Nanobody variants against an ApeI dehydratase-like protein

The target is an ApeI dehydratase-like domain-containing protein from Gammaproteobacteria: MTKRKPTIISTQTQAQDDNQPSVVITMRVDDDILDFTGHFPGHPLLPGVTQVDWAIYYGQIYLQANSVFQGMEVLKFQEPILPNAEVELELRWVKDKEKLYFSFSSKQGESMSKHSSGRILLGQ

The starting binder is a nanobody (VHH) of 116 residues: QLQLVESGGGLVQAGGSLRLSCTASGSDYIIGWFRQGPGKEREFVAYITSSTGIAYYADSVKGRFTISRDNAKNTLYLQMNSLKSEDTAVYYCAATDLFRAEVAVWGKGTRVTVSS

Backbone model:
Amino acid sequence: MTKRKPTIISTQTQAQDDNQPSVVITMRVDDDILDFTGHFPGHPLLPGVTQVDWAIYYGQIYLQANSVFQGMEVLKFQEPILPNAEVELELRWVKDKEKLYFSFSSKQGESMSKHSSGRILLGQ
Amino acid sequence: QLQLVESGGGLVQAGGSLRLSCTASGSDYIIGWFRQGPGKEREFVAYITSSTGIAYYADSVKGRFTISRDNAKNTLYLQMNSLKSEDTAVYYCAATDLFRAEVAVWGKGTRVTVSS
């Protein structure tokens, strides 16, 4: 009926201390995701709010991050994520500060394109 | 406070070229071009990212239009080559909020008329 999540290709837990668990999630941003609707006629792009929503969602699933949104800081949105892009979402949950760090990026040949990054404050 | 001022519009024959300019002051937004043809809704034309300088184009203008930026002059350019009658429109410079995926500020527009 409605589709608002990407296709998950793989997940890779990184070796981190227990206070800062992290994961890299590779996903395909399918062109039928409803969040593309209305943004913009003739040039769909994934809204930054959707990127933040996905970061929170997968942070809860893979890192058991807190669930109560309390704010955001140091947000950067640089290169748009376009339909059918394959992107990597890197997440790191800093338990002591209750902050979820996120970064979306993709590869173009041997170089990396940065799409977005930021810190999300999540309480219990 | 962000202000966008377009210039360079005019009358040009099909197959010709025209260059639009947009002067923008003090902006963290991605600045780009949109257009509105007679009886149509505004549509995306092109934008260029501020950090990496990567340009994006609507399919209808790929290969014919080139967007560029002069950081010293805070000016965005749209070079329009091989113009067609369907390129007739008011062209708007716009500041795009990628977080909300919406235009935060529109310029007043500059008219381009392509005659055959």

Residues are numbered sequentially along each chain, with no antibody numbering scheme. Every structure and every effect on binding described here is a computational prediction, and none is a measurement.

The site consists mostly of loops. One stretch of the target supplies H39, F40, H43 and L45 through P47, then enters a helix bearing G48, V49 and V52. Another supplies M72, on a strand, and the loop residues from L75 to L82. In the starting model, binder L98 and F99 form backbone hydrogen bonds at the helix and rest against target F77, while binder A101 meets target H39 and P47. Binder F34 and T96 contact target F40, binder F44, Y47 and Y56 gather around target H43, and binder T52 and Y56 hydrogen bond to target E79. Each variant is made from the running best, initially the starting design, and compared with it.

Y56R + F99V is disfavored by the calculation. Binder Y56 lies against target H43 and L82 and hydrogen bonds to E79, while binder F99 fits among target G48, V49, M72 and F77. The variant gives up both aromatic rings, one for a flexible charged chain and one for a much smaller hydrophobic group. It has no reliably modelled pose, and the cost cannot be divided between the two mutations.

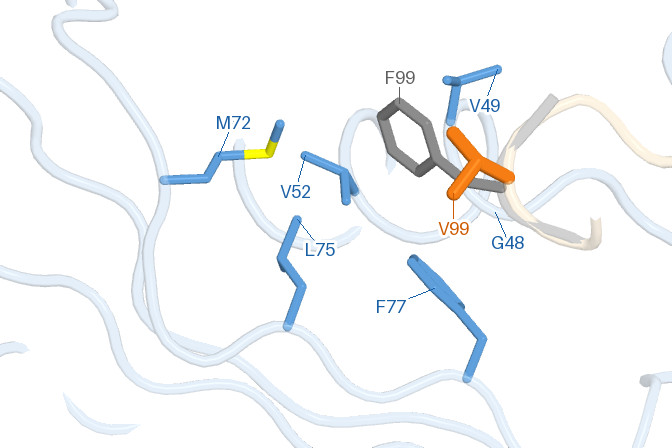
F99V is shown with target G48, V49, V52, M72, L75 and F77, with the old side chain in gray, the new one in orange and target residues in blue. Only one of the repeated predictions is pictured each time, with dashes for its possible hydrogen bonds; the text counts only contacts that most of the models share.

F99T alone is predicted to weaken binding. The model cannot place this binder with confidence, so the explanation rests on the old contacts. Threonine is short and partly polar, and it probably cannot cover the nonpolar surface that phenylalanine spans between target V49, M72 and F77.

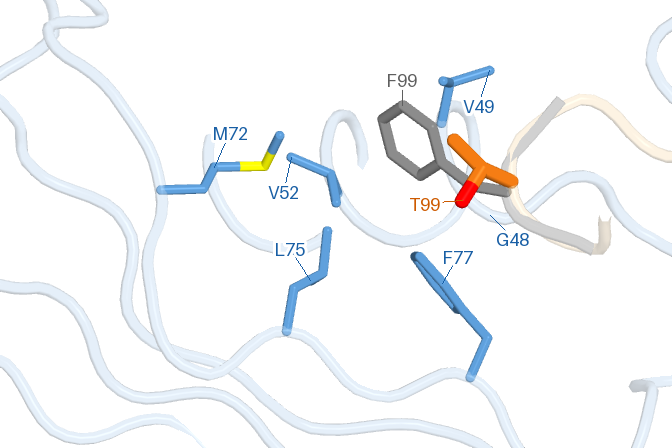
F99T is shown with target G48, V49, V52, M72, L75 and F77.

L98I gives a poorer predicted binder. Binder L98 touches target L45 and F77, and its backbone hydrogen bonds to that of target G48. No dependable pose emerges for the isoleucine. Since the two side chains share their size and hydrophobic character, shape is the likely issue: a branch next to the backbone may disturb the packing or the loop conformation that makes the hydrogen bond.

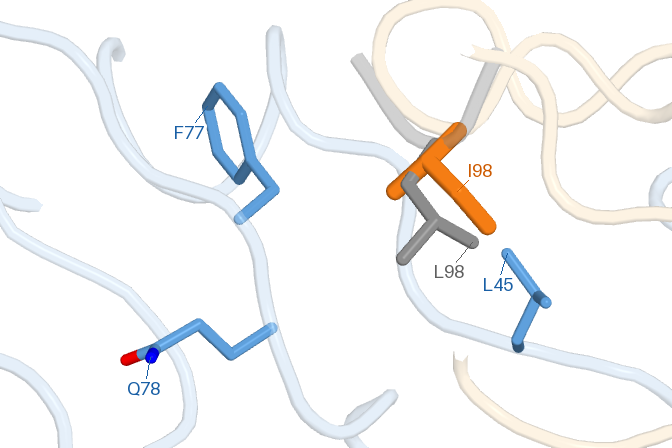
L98I is shown with target L45, F77 and Q78.

T52V + F99W is predicted to be neutral. Binder W99 keeps the backbone hydrogen bonds and packing partners of phenylalanine and also reaches target V52 and L75. At binder position 52, valine still touches target E79 but has no hydroxyl to bond with it. Elsewhere, binder T49 gains contact with target P80, and binder L98 loses target L45. Tryptophan appears to fit, but whether gains offset losses or neither mutation matters is unresolved. The pair is not carried forward.

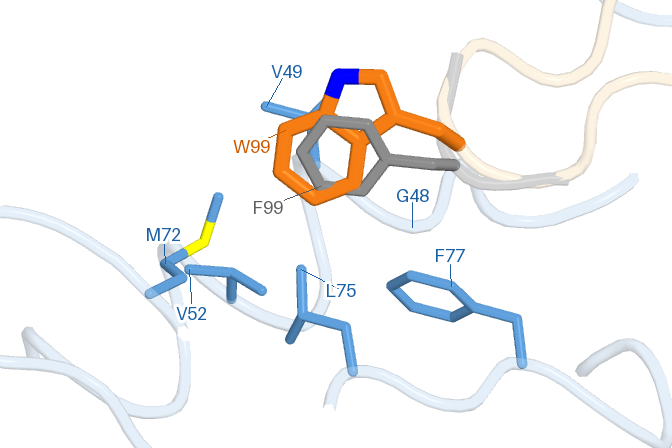
F99W is shown with target G48, V49, V52, M72, L75 and F77.

The Y47L + F99I variant is far less likely to bind, by the model. Binder Y47 hydrogen bonds to target H43 and lies against H43 and P80, and leucine can supply neither its hydroxyl nor its flat face. Isoleucine likewise removes the ring from the patch around target V49 and F77. With no trustworthy pose and two changes at once, this variant alone cannot say which matters more. The starting design remains the running best.

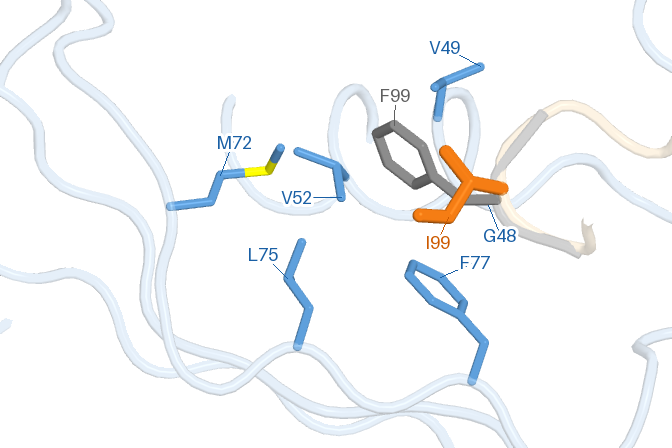
F99I is shown with target G48, V49, V52, M72, L75 and F77.

I30L + A101V is predicted to strengthen binding and becomes the running best. Binder A101 touches target H39 and P47, and valine extends that contact to F40 and L45. The backbone hydrogen bond from position 101 to target H39 is absent in this model, though it appears in other models with V101, and binder L98 loses its contact with target L45. Binder position 30 stays marginal, grazing target Q78 before and L45 and P80 after. Fuller nonpolar packing by valine is a plausible reason for the gain, but neither mutation is isolated here.

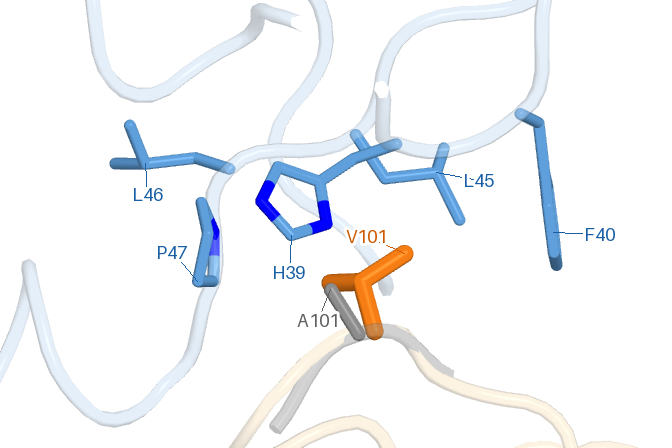
A101V is shown with target H39, F40, L45, L46 and P47.

Y47L on its own is predicted to be strongly deleterious. In the running best, binder Y47 contacts target H43, L45 and P80 and hydrogen bonds to H43, so it bridges both stretches of the site. The leucine variant yields no reliable complex. This mutation is enough for a large predicted loss even with binder F99 intact, although the roles of the ring and the hydroxyl cannot be separated.

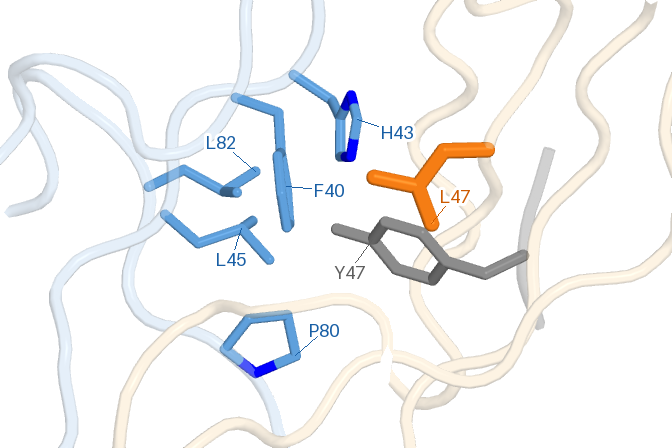
Y47L is shown with target F40, H43, L45, P80 and L82.

S51Q leaves predicted binding about the same and is not kept. Binder S51 only brushes target Q78 and E79, whereas the longer glutamine settles against Q78. Contact between two flexible polar side chains may return too little to outweigh the cost of ordering them and displacing water.

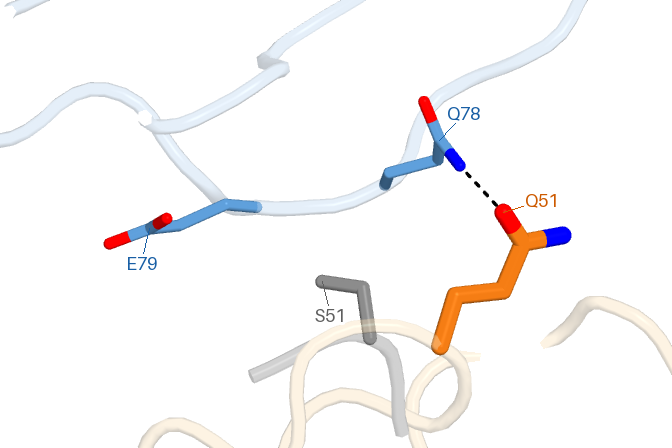
S51Q is shown with target Q78 and E79.

The calculation favors I54N, and the mutation joins the running best. Binder I54 makes only glancing contact with target E79 and Q108. Asparagine lies against E79 and hydrogen bonds to it, alongside binder T52 and Y56. The likely benefit is that a hydrophobic group doing little beside a carboxylate gives way to an amide that can donate a hydrogen bond.

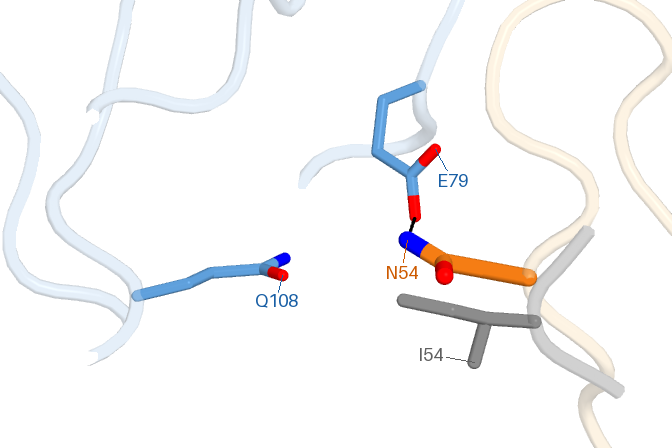
I54N is shown with target E79 and Q108.

F99E makes the nanobody less likely to bind, by the model. Glutamate preserves the backbone hydrogen bonds to target G48 and V49 and still touches V49 and F77, but the packing against G48 and M72 is gone. Because the backbone bonds survive, the loss points to the side chain, which covers less surface and brings a charge into nonpolar surroundings.

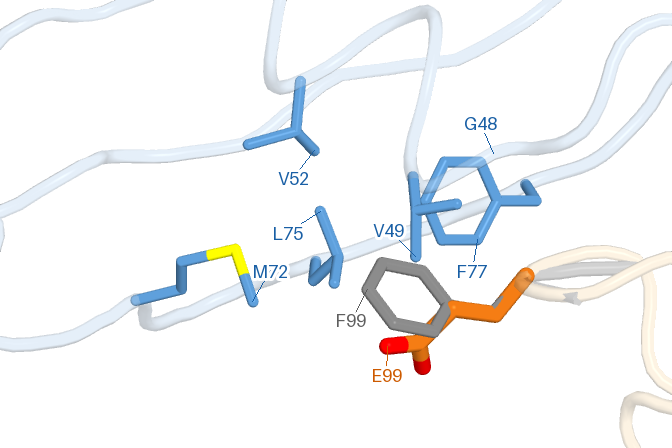
F99E is shown with target G48, V49, V52, M72, L75 and F77.

Y56W is predicted to weaken binding. Binder Y56 contacts target H43, E79 and L82 and hydrogen bonds to E79, and of these tryptophan retains only L82. New contacts from binder L30 to target P80 and from binder V103 to target F40 do not make up the difference. The larger ring system probably cannot sit where tyrosine does, and it lacks the hydroxyl that suits a neighboring carboxylate.

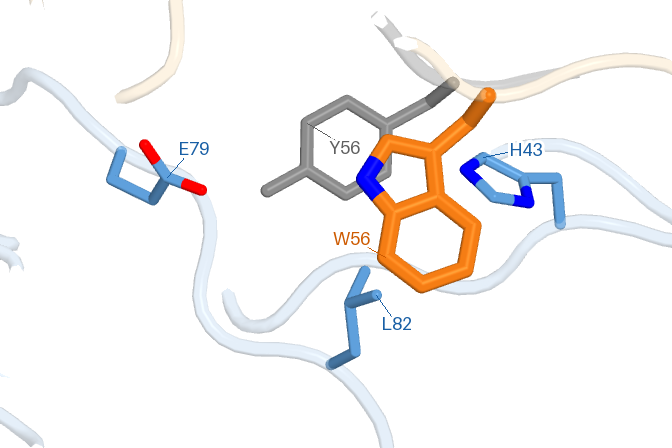
Y56W is shown with target H43, E79 and L82.

T96I gives a better predicted binder and is carried forward. Both residues contact target F40, and the only added contact is elsewhere, between binder Y56 and target P80. The unchanged partner leaves the gain largely unexplained by contacts. One reasonable inference is that isoleucine keeps the branched shape of threonine while offering the phenyl ring a larger, wholly nonpolar surface.

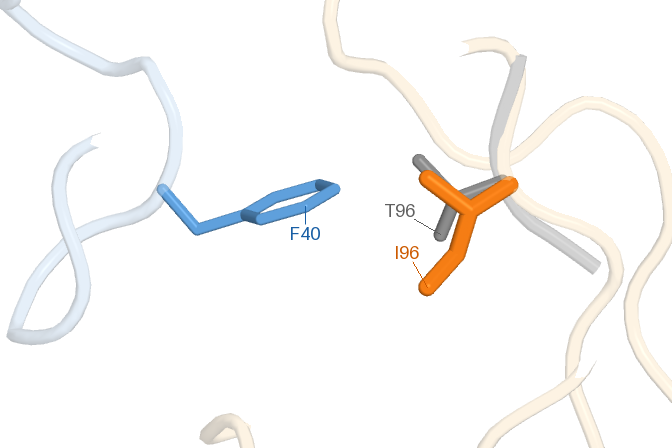
T96I is shown with target F40.

R100H is neither favored nor disfavored by the calculation, so arginine stays. Binder position 100 hydrogen bonds to target H39 through its backbone, and histidine does so just as arginine does. The side chain seems to contribute little to the interface.

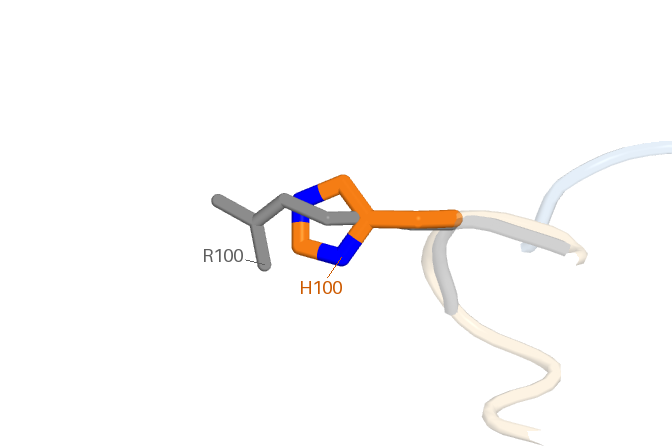
R100H is shown with no target residue near enough to be drawn.

T52R is predicted to be neutral and is not adopted. Binder T52 hydrogen bonds to target E79, while arginine bonds to E79 through its backbone and lies against target E79 and S113. Around it, binder S51 gains a hydrogen bond to E79, binder T49 gains packing on it, and binder N54 loses that packing. The contacts appear to be redistributed without net gain, despite the positive charge now beside an acidic residue.

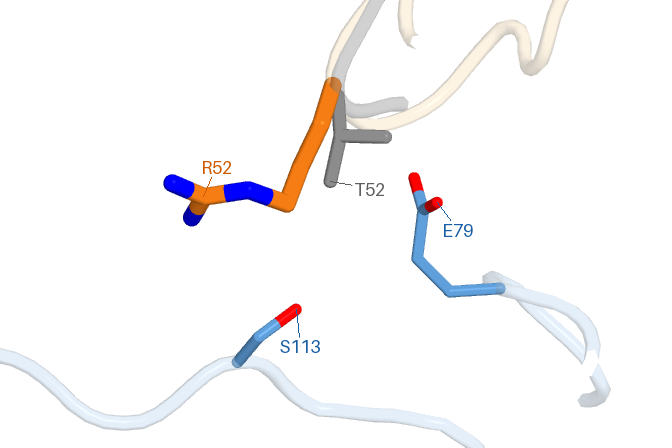
T52R is shown with target E79 and S113.

V101G has little effect on predicted binding, and the running best keeps valine. Glycine retains the backbone hydrogen bond to target H39 but gives up the packing against H39, F40, L45 and P47, while binder L98 regains target L45. That recovery may compensate in part, but the contacts do not fully explain the tolerance. The result cautions against crediting the earlier I30L + A101V gain to valine packing alone.

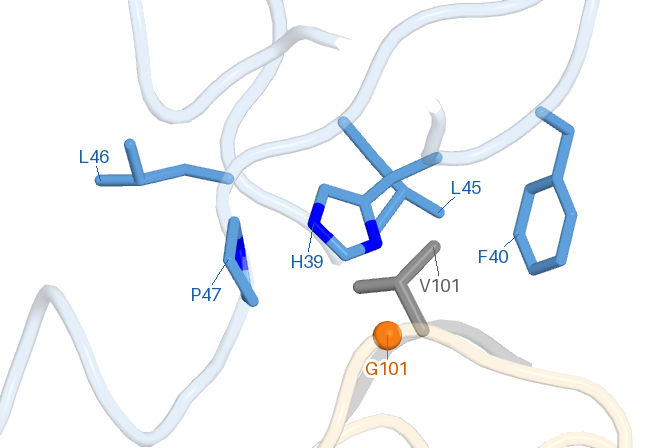
V101G is shown with target H39, F40, L45, L46 and P47.

T49R + R100H is predicted to be deleterious. In the running best, binder T49 only skims target Q78, E79 and P80. Arginine hydrogen bonds to the backbone of target F77 and Q78 and lies along Q78 and E79, while binder Y56 loses target P80. Binder H100 keeps the backbone bond to target H39. Since R100H alone is neutral, T49R is the likelier cause, despite its added hydrogen bonds. Fitting a long charged chain here may cost more in desolvation and disturbed packing than those bonds return.

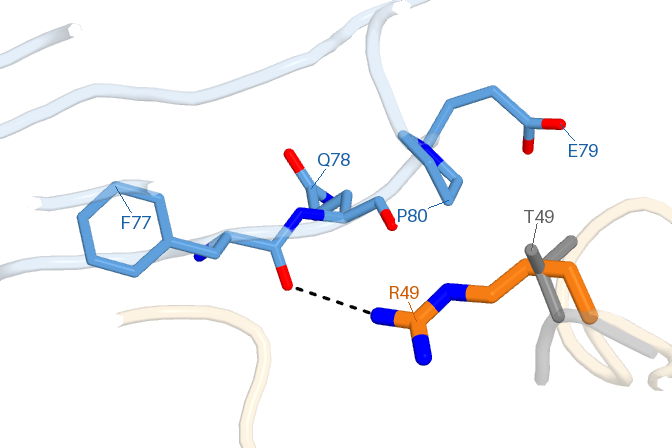
T49R is shown with target F77, Q78, E79 and P80.

The best design overall carries I30L + I54N + T96I + A101V: QLQLVESGGGLVQAGGSLRLSCTASGSDYLIGWFRQGPGKEREFVAYITSSTGNAYYADSVKGRFTISRDNAKNTLYLQMNSLKSEDTAVYYCAAIDLFRVEVAVWGKGTRVTVSS

It is a far better predicted binder than the starting design, and its interface is modelled with confidence.

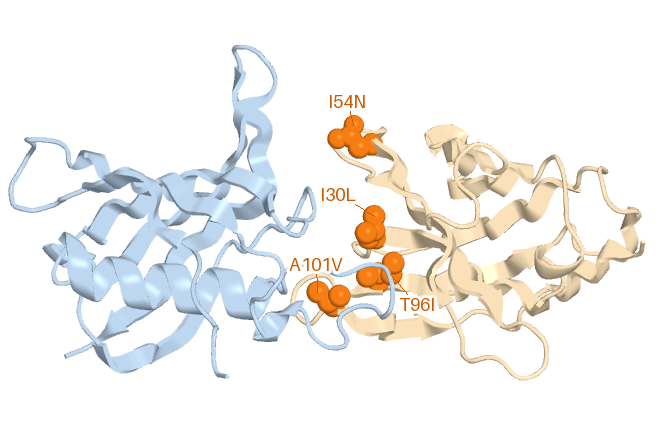
The final complex is shown with the target in pale blue, the binder in pale orange and the side chains that differ from the start as orange spheres.

The predictions favor a binder that anchors its backbone at target G48 and V49 through positions 98 and 99, with leucine at 98 and a large aromatic residue at 99 against target V49, M72 and F77. Phenylalanine serves there, and tryptophan is tolerated in the one pairing tried. They also favor tyrosine at binder positions 47 and 56, where ring packing combines with hydrogen bonds to target H43 and E79, respectively. Target F40 is best met with nonpolar side chains such as binder F34 and I96, and target E79 with compact neutral hydrogen bond donors such as binder N54. Binder L30 and V101 are favored as a pair, with the credit unresolved.

The changes to avoid, by these predictions, are small or charged residues at binder position 99, isoleucine at 98, leucine at 47, tryptophan at 56 and probably arginine at 49. Binder positions 51, 52, 100 and 101 are more permissive, at least for the substitutions tried. Added contacts alone do not assure a predicted gain: the calculation tends to reward matching a side chain's polarity to its target partner while leaving the aromatic anchors in place.